Scientist: This site poses a mixed problem. Greasy side chains lie among arginines and aspartates, so a binder has to cover hydrophobic surface and also answer charges of both signs. The target is a helix-turn-helix transcriptional regulator from Azospirillum, and the binder is an antibody Fv with a heavy chain (HC) and a light chain (LC).

Target sequence: MSALTTRLRCRMDFLGLGVDETAVRVGVRYKVFSRYIAGTAKQNLHPDRFIRLCTVLAVTPDQAFGLAPMPGVDSDAPSDPDTCVSERIRASLSVLDASALRLAADLLESVAKGSVVQGVASHEVS
Starting binder, HC then LC: VH: QVQLQQPGSELVRPGASVKLSCKASGYDVTFNAVHWVKQRPGQGLEWIGNIYAFDDKINYNEKFKRKATLTVDTSSNTAYMELSSLTSEDSAVYFCTVLNGEYWGQGTSVTVSS VL: DVVMTQTPLSLPVSLGDQASISCRSSQSVLNSKGDTLLHWYLQKPGQSPKLLIYKVSRRFSGVPDRFSGSGSGTDFTLKISRVEAEDLGVYFCSQGTHTPITFGGGTKLEIK

A model of the two together, with the target as the first chain:
Amino acid sequence: MSALTTRLRCRMDFLGLGVDETAVRVGVRYKVFSRYIAGTAKQNLHPDRFIRLCTVLAVTPDQAFGLAPMPGVDSDAPSDPDTCVSERIRASLSVLDASALRLAADLLESVAKGSVVQGVASHEVS
Amino acid sequence: QVQLQQPGSELVRPGASVKLSCKASGYDVTFNAVHWVKQRPGQGLEWIGNIYAFDDKINYNEKFKRKATLTVDTSSNTAYMELSSLTSEDSAVYFCTVLNGEYWGQGTSVTVSS
Amino acid sequence: DVVMTQTPLSLPVSLGDQASISCRSSQSVLNSKGDTLLHWYLQKPGQSPKLLIYKVSRRFSGVPDRFSGSGSGTDFTLKISRVEAEDLGVYFCSQGTHTPITFGGGTKLEIK
């Protein structure tokens, strides 16, 4: 399941919008939209359908991609459950340029090798 | 960013009607409901109803069904509520709100006075 | 109509105190999707209400973590762990499960 579609489902949940209701408003067949929003679709939505989805959910593409906070999805509370942490990381990386990606890779490799003994605890479930 | 623009005040005579506006920017009134809420001075909040322009669905609180008429003009991105047969009981602040209370207008103060 | 009863009506506090506001519904506000549509709003003087907590316990974006919501069935609570001057105003609960949507009568949080 992609970080993008996870964020969009969380926004739908905040708004109280079901998959079928959303599909109708976006103008996409239920089966196509259901697979997309579940993260199991082989293809993304056509760009004009994606922009319409953002309009239906009253968010910008930047908010959907995680470049800006999405109301009802992003929390200021650091103790929130981290069930989507890996998807949040992947989404953040997807918008970086090559030099920023290299820096992020170096940092993650350093943390993974345990070169900072104290640095991992902040990602545990609270 | 979403904004809901409402006029600040309306002074109206008993028995008349008034049409209150709620102009949205950064939000398309076509795709999600617009709700209207009444607040009398020193009293709580009362839900009047909502309108879903996409589905042409209007839900009224029965208390307001003969008082309020909800419409949307999608071309101007504006929701309207008309209050009819005004009495002093209708003097209140009226809010529009969207997205389950994520955004609220600043409210229109309606004063019904002879 | 679902009656939403808030207590207390007025809650005088000193800055830095903990505050607790109760909201009780006359019937369950659990919907058929398994969501409890119990929300909390703050209305500051001369302003419109602002969403704080939705679905009992979920903080809306930008709401400080000193605000917490809890409860189940018909009995719900909003807590503020350390009251700040910006927290003063009238707090409302609402239920969105049953038509008409209804609000509690409000709780005024004010300085002693």
């Amino acid at each position: 399941m992609s970080a993008l579609t996870t964020r969009l489902r969380c926004r739908m949940d905040f708004l109280g919008l079901g998959v079928d209701e959303t599909a109708v408003r976006v103008g996409v067949r239920y089966k196509v939209f259901s697979r997309y929003i579940a993260g199991t679709a082989k293809q993304n939505l056509h760009p004009d359908r994606f922009i319409r989805l953002c309009t239906v959910l009253a968010v910008t593409p930047d908010q959907a991609f995680g470049l800006a906070p999405m109301p009802g999805v992003d929390s200021d509370a650091p103790s929130d459950p981290d069930t989507c942490v890996s998807e949040r990381i992947r989404a953040s990386l997807s918008v970086l340029d090559a030099s920023a990606l290299r820096l992020a890779a170096d940092l993650l490799e350093s943390v993974a090798k345990g070169s900072v003994v104290q640095g991992v605890a902040s990602h545990e479930v609270s | 960013q979403v904004q809901l623009q409402q006029p600040g005040s309306e002074l109206v005579r008993p028995g008349a009607s008034v049409k209150l506006s709620c102009k949205a920017s950064g939000y398309d009134v076509t795709f999600n409901a617009v709700h209207w809420v009444k607040q009398r001075p020193g009293q709580g909040l009362e839900w009047i109803g909502n309108i879903y322009a996409f589905d042409d669905k209007i839900n009224y609180n029965e208390k307001f069904k003969r008082k309020a008429t909800l419409t949307v003009d999608t071309s101007s991105n504006t929701a309207y509520m008309e209050l009819s047969s005004l009495t002093s009981e209708d003097s209140a602040v009226y809010f529009c709100t969207v997205l389950n209370g994520e955004y609220w207008g600043q409210g229109t103060s309606v004063t019904v006075s002879s | 109509d679902v009656v939403m009863t808030q207590t207390p009506l007025s809650l005088p506090v000193s800055l830095g105190d903990q505050a607790s506001i109760s909201c009780r519904s006359s019937q369950s506000v659990l919907n058929s999707k398994g969501d409890t549509l119990l929300h909390w709003y703050l209305q500051k003087p001369g302003q419109s209400p602002k969403l704080l907590i939705y679905k009992v316990s979920r903080r809306f974006s930008g709401v400080p973590d000193r605000f917490s919501g809890s409860g189940s069935g018909t009995d719900f609570t909003l807590k503020i762990s350390r009251v700040e001057a910006e927290d003063l105003g009238v707090y409302f609960c609402s239920q969105g499960t049953h038509t008409p949507i209804t609000f509690g009568g409000g709780t005024k949080l004010e300085i002693k």

Colleague: Numbering runs straight along each chain. On the target, F14, L15, V24, V56 and A58 offer hydrophobic contact, R11 and R25 are positive, and D13 is negative. Structures and outcomes alike come from a computational model that judges predicted interfaces. Nothing here is measured, so whether any design really binds is unknown. The starting design is the first baseline.

Scientist: Trial 1 combines HC N100→G and HC E102→L, both in CDR-H3, with LC Y54→F in the framework. What happens?

Colleague: The modelled interface deteriorates badly, and the baseline stays. In the baseline, N100 hydrogen-bonds to the backbone of the target's F14 and L15, E102 forms a salt bridge with R11, and Y54 packs against F14 while bonding to the backbone of G72. The model finds no trustworthy pose for the variant, so its new contacts can't be read. All three replacements remove polar groups, which may be the trouble, but the trial can't say which one matters.

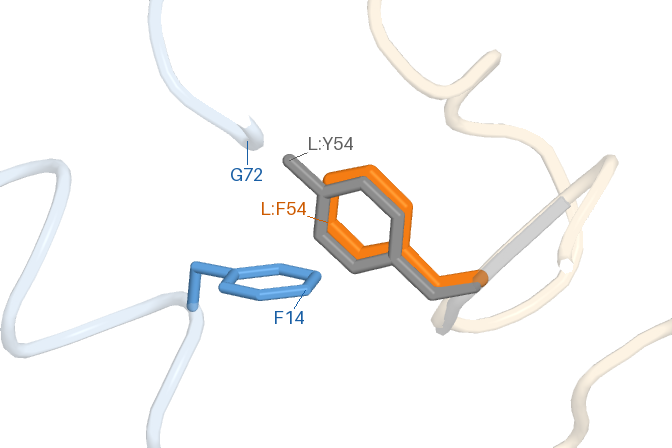
LC Y54→F near the target's F14 and G72, the variant laid onto the earlier pose, with the old side chain gray, the new one orange and the target blue. These views use one predicted model apiece and draw its polar contacts as dashes; the discussion ignores those that don't recur across predictions.

Scientist: Trial 2 is a single change in CDR-H2, HC Y52→D.

Colleague: Predicted binding is improved by a large margin, and this design becomes the baseline. Y52 only grazes the target's R25, whereas D52 forms a salt bridge with it. A negative side chain facing a positive one is the likely reason. Nearby, HC N32 moves its hydrogen bond from the backbone of V56 to that of T55.

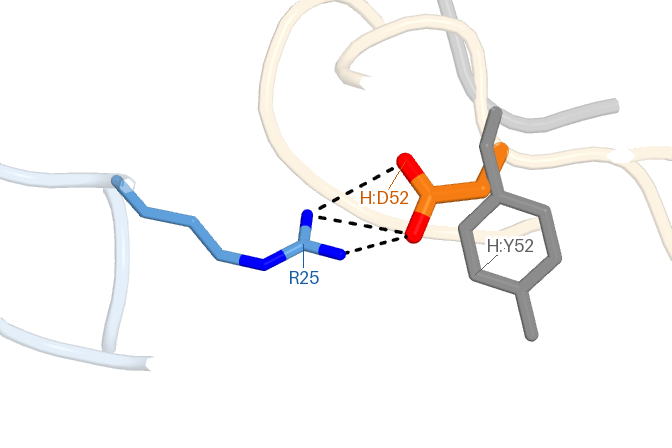
HC Y52→D beside the target's R25.

Scientist: Trial 3 stays on the light chain: S32→D in CDR-L1, with G96→K and T99→L in CDR-L3.

Colleague: The modelled interaction gets plainly stronger, so all three changes carry forward. The contacts don't explain it. None of the three positions holds steady contact with the target before or after, and two hydrogen bonds disappear, from HC N32 to the backbone of T55 and from LC K33 to the backbone of G16. The gain belongs to the group, with no way to divide it.

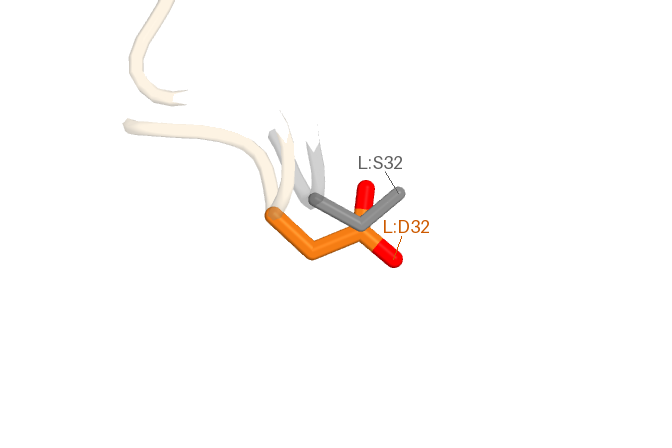
LC S32→D, with no target residue close enough to be drawn.

Scientist: Trial 4 pairs HC N32→W in CDR-H1 with LC F60→Q in CDR-L2.

Colleague: The pair is computed to be strongly unfavorable, and the baseline is kept. N32 now sits lightly against the target's R25, T55 and V56, while F60 packs on F14, P71 and G72. No reliable pose emerges for the variant. A bulky tryptophan in a tight spot, or a polar glutamine in place of a greasy ring, could each be to blame; the trial doesn't separate them.

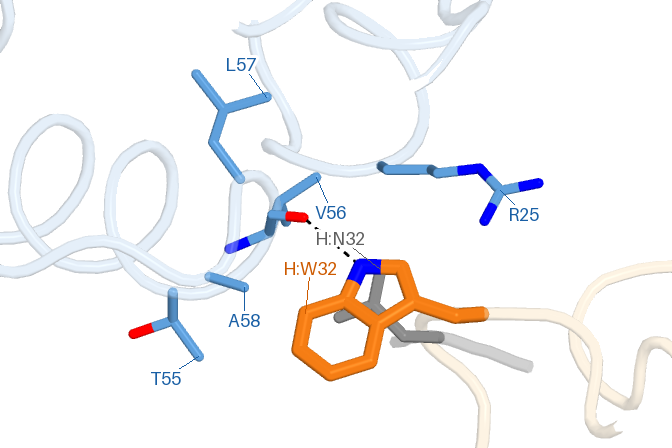
HC N32→W near the target's R25, T55, V56, L57 and A58.

Scientist: Trial 5 changes two light-chain neighbors, Y54→N and F60→V.

Colleague: Predicted binding is essentially unchanged, so the baseline stays. N54 still packs on the target's F14 but loses the hydrogen bond to the backbone of G72, and V60 makes only light contact with F14, G72 and V73. The pose shifts as well, and HC Y27 gives up its packing on A58. That so many lost contacts cost so little isn't explained by the contacts themselves.

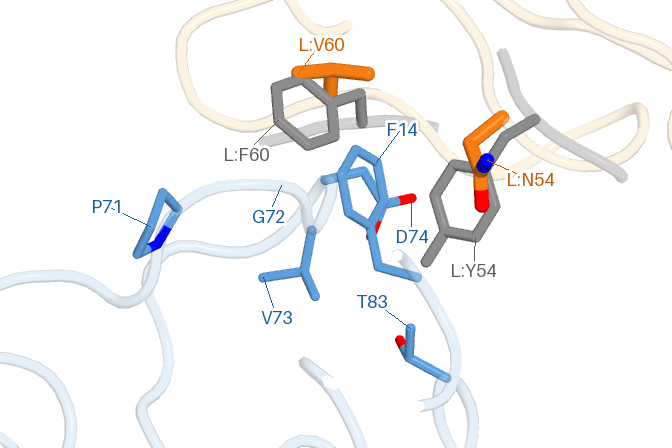
LC Y54→N and F60→V near the target's F14, P71, G72, V73, D74 and T83.

Scientist: Trial 6 takes HC D55→Q in CDR-H2, HC N100→I in CDR-H3 and LC F60→S in CDR-L2 together.

Colleague: The modelled interface gets far worse, and the baseline holds. D55 has a salt bridge with the target's R25, N100 bonds to the backbone of F14 and L15, and F60 covers F14, P71 and G72. The variant has no dependable pose. It gives up a charge, a polar side chain and a large hydrophobic one at once, a plausible reason for the collapse, though the blame can't be assigned.

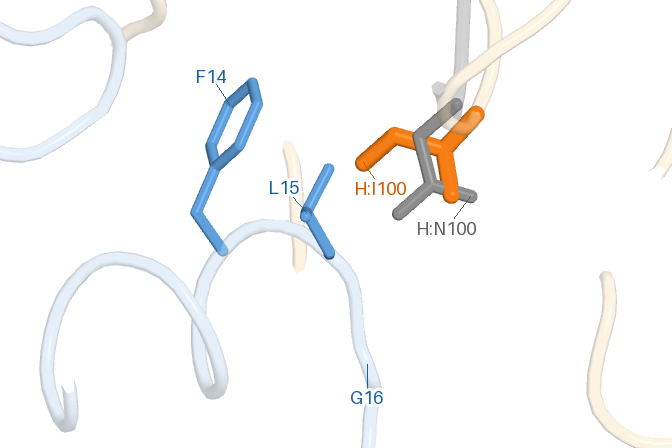
HC N100→I near the target's F14, L15 and G16.

Scientist: Trial 7 tests one CDR-H2 residue alone, HC F54→L.

Colleague: Predicted affinity falls sharply, so F54 remains in the baseline. Phenylalanine packs on the target's V24 and R25; leucine keeps R25 but loses V24. The salt bridge between HC D55 and R25 goes too. Leucine is hydrophobic but smaller and not aromatic, so the likely inference is that this spot needs the larger ring.

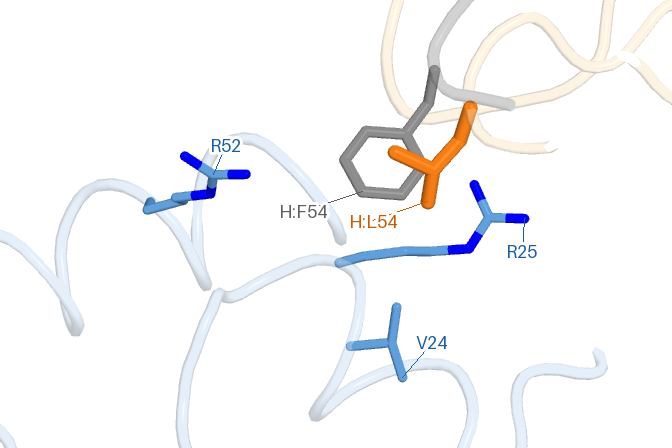
HC F54→L near the target's V24, R25 and R52.

Scientist: Trial 8 has two heavy-chain changes, V29→I in CDR-H1 and A53→P in CDR-H2.

Colleague: The pair is computed to be favorable, a plain gain, and it enters the baseline. Neither position steadily touches the target before or after, and the D55 salt bridge with R25 is lost, so the contacts offer no explanation. Proline is more rigid than alanine and might steady the loop, but that is only a guess, and the two changes aren't separated.

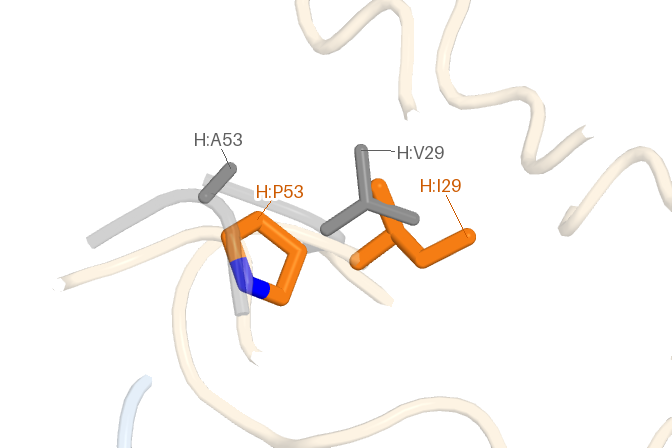
HC V29→I and A53→P, with no target residue close enough to be drawn.

Scientist: Trial 9 replaces three heavy-chain contact residues: F31→V in CDR-H1, F54→A in CDR-H2 and E102→L in CDR-H3.

Colleague: The modelled interaction becomes much weaker, and the baseline is retained. F31 packs on the target's R52, T55 and V56 and its backbone bonds to R25. F54 packs on V24 and R25, while E102 pairs with R11 and packs on F14. No clear pose survives. Two aromatic rings and a negative charge vanish together, which probably strips too much from the interface, but no single change can be charged with the loss.

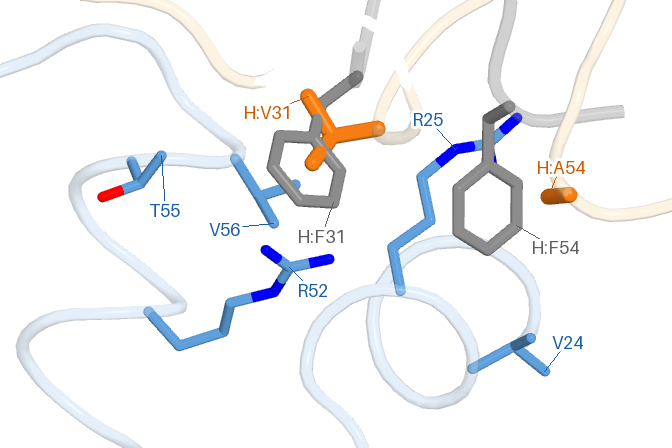
HC F31→V and F54→A near the target's V24, R25, R52, T55 and V56.

Scientist: Trial 10 puts threonine at two heavy-chain positions, D28→T in CDR-H1 and L99→T in CDR-H3.

Colleague: Predicted affinity neither rises nor falls appreciably, and the baseline is left alone. T28 packs on the target's T55 just as D28 does. L99 packs on L15 and A58, and T99 keeps only L15. Elsewhere, HC D55 regains its salt bridge with R25 while N32 loses its hydrogen bond to the backbone of V56. Contacts gained and lost may roughly cancel.

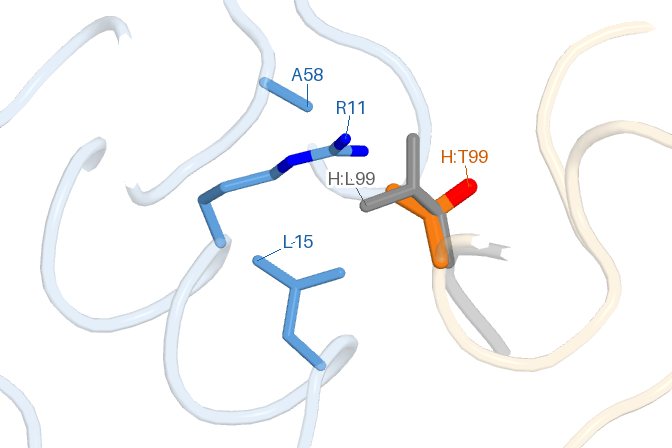
HC L99→T near the target's R11, L15 and A58.

Scientist: Trial 11 is HC Y27→E in CDR-H1 with HC L99→G and N100→G in CDR-H3.

Colleague: Predicted binding is greatly reduced, so none of these is adopted. Y27 packs on the target's A58, L99 on L15 and A58, and N100 bonds to the backbone of F14. The variant settles into no convincing pose. A charge facing alanine and two lost side chains make a poor match for a greasy patch, as an inference about the trio rather than any one member.

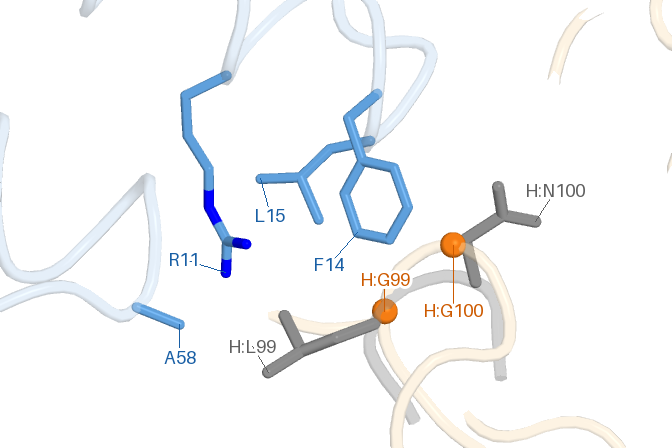
HC L99→G and N100→G near the target's R11, F14, L15 and A58.

Scientist: Trial 12 turns to three CDR-L2 residues: LC R58→L, F60→N and S61→A.

Colleague: The modelled interface is plainly worse, and the baseline stands. R58 has a salt bridge with the target's D13, but L58 touches nothing steadily. N60 only brushes F14 and S75, where F60 packs on F14, P71 and G72. A61 packs on P71 but drops S61's hydrogen bond to the backbone of G72. Losing a positive partner for D13 probably contributes, though the three changes arrive together.

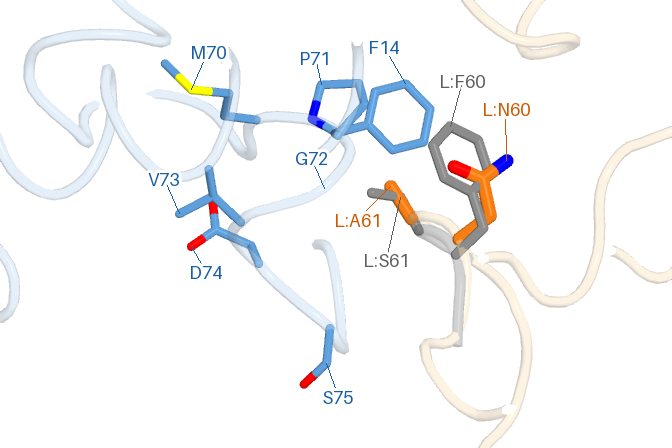
LC F60→N and S61→A near the target's F14, M70, P71, G72, V73, D74 and S75.

Scientist: Trial 13 joins HC Y27→F in CDR-H1 to LC S57→R in CDR-L2.

Colleague: The modelled interaction is about as strong as before, and the baseline doesn't move. F27 packs on the target's A58 as Y27 does, so the ring seems to serve without its hydroxyl. Residue 57 has no steady contact as serine or as arginine. LC R58 picks up a hydrogen bond to S86, with no visible benefit.

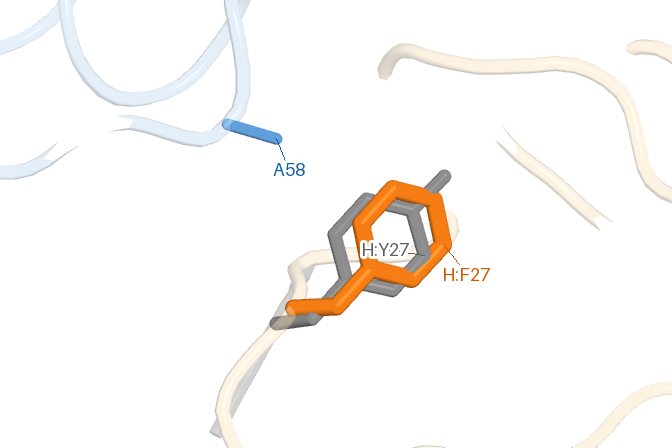
HC Y27→F beside the target's A58.

Scientist: Trial 14 returns to a light-chain pair, Y54→R and F60→S.

Colleague: This is computed to be very unfavorable, leaving the baseline in place. R54 still packs on the target's F14 but loses the bond to the backbone of G72, and S60 touches nothing steadily. The pose shifts, L51 comes off F14, and K55 and S61 lose their hydrogen bonds to the backbone of D13 and G72. Small, polar serine can't replace the hydrophobic cover of phenylalanine, a likely factor, though R54 may share the blame.

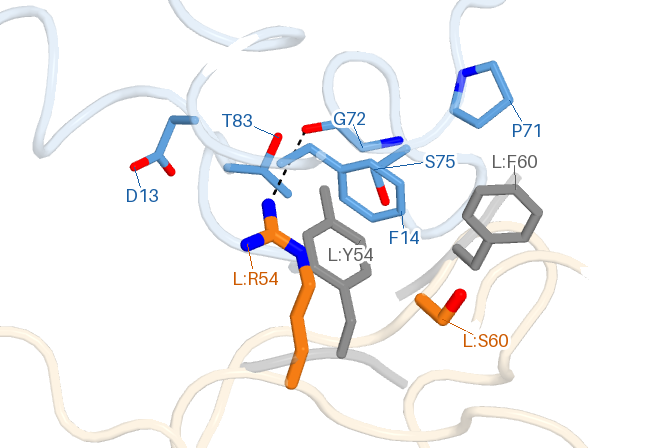
LC Y54→R and F60→S near the target's D13, F14, P71, G72, S75 and T83.

Scientist: Trial 15 changes three CDR-L2 residues, LC K55→R, R58→L and F60→W.

Colleague: Predicted affinity falls plainly, and the baseline remains. W60 keeps F60's packing on the target's F14, P71 and G72. K55, however, has both a salt bridge and a backbone-directed hydrogen bond to D13, while R55 barely reaches it, and L58 loses R58's salt bridge there. HC D55 regains its bridge to R25, but that doesn't rescue the design. Weaker pairing with D13 is the likeliest reason.

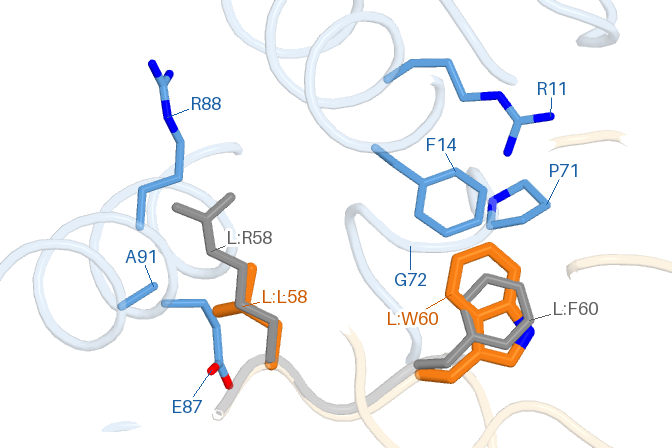
LC R58→L and F60→W, the old binder laid onto the new pose, near the target's R11, F14, P71, G72, E87, R88 and A91.

Scientist: Trial 16 is LC S57→A, alone.

Colleague: Predicted binding is unchanged, so serine stays in the baseline. S57 has no steady contact, whereas A57 packs on the target's A91 and its backbone bonds to R90. LC R59 also comes close to R90, and those two positive charges may offset the new contacts.

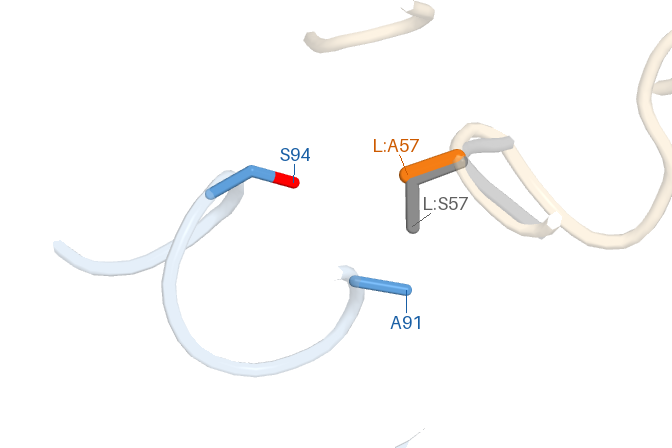
LC S57→A, the old binder laid onto the new pose, near the target's A91 and S94.

Scientist: Trial 17 is HC D55→T in CDR-H2, also alone.

Colleague: The modelled interface comes out level with the baseline, which is kept. D55 only grazes the target's R25 in this baseline, and so does T55. With D52 already paired to R25, a second negative charge probably adds little.

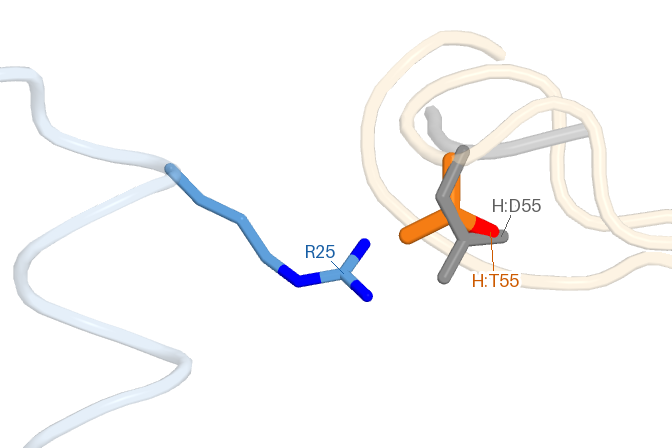
HC D55→T beside the target's R25.

Scientist: Which design stands at the end, and what does it carry?

Colleague: The one set in trial 8, predicted to be far better than the start. It carries HC V29→I, Y52→D and A53→P, and LC S32→D, G96→K and T99→L.

Final binder, HC then LC: VH: QVQLQQPGSELVRPGASVKLSCKASGYDITFNAVHWVKQRPGQGLEWIGNIDPFDDKINYNEKFKRKATLTVDTSSNTAYMELSSLTSEDSAVYFCTVLNGEYWGQGTSVTVSS VL: DVVMTQTPLSLPVSLGDQASISCRSSQSVLNDKGDTLLHWYLQKPGQSPKLLIYKVSRRFSGVPDRFSGSGSGTDFTLKISRVEAEDLGVYFCSQKTHLPITFGGGTKLEIK

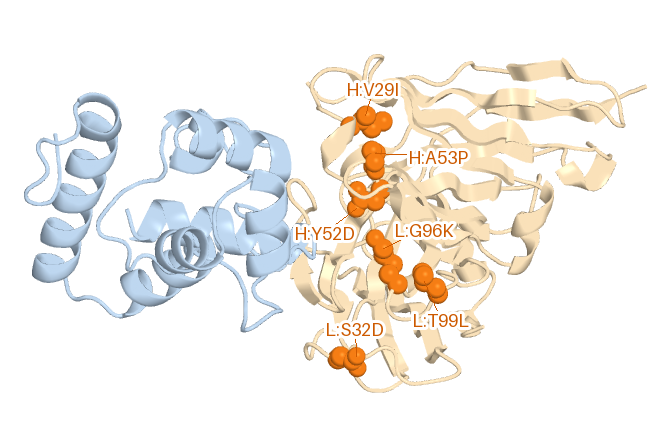
The whole final complex, target pale blue and binder pale orange, with side chains that differ from the start as orange spheres.

Scientist: So what does this target want from a binder?

Colleague: The predictions favor a negative side chain at HC 52 to meet R25; that is the clearest gain, because the change is tested alone. They also favor phenylalanine at HC 54, where even leucine fails. HC 55 is freer, since threonine there costs nothing.

Scientist: And the greasy patch?

Colleague: An aromatic at HC 27 suits A58, with or without the hydroxyl. HC 99 tolerates threonine, while glycine appears only in a failed group. HC F31, N100 and E102 are best kept, as every group replacing them does badly, though none is tested alone.

Scientist: What about the light chain?

Colleague: Keep K55 and R58 positive for D13; both trials with R58→L lose ground, always in company. At LC 60, favor a hydrophobic side chain: valine is tolerated beside Y54→N, while glutamine, serine and asparagine appear only in losing groups. LC 57 has little influence. The gains from HC 29 and 53, and from LC 32, 96 and 99, are worth keeping as groups, with their cause left open. Above all, avoid stripping charge or hydrophobic cover from several contact positions at once.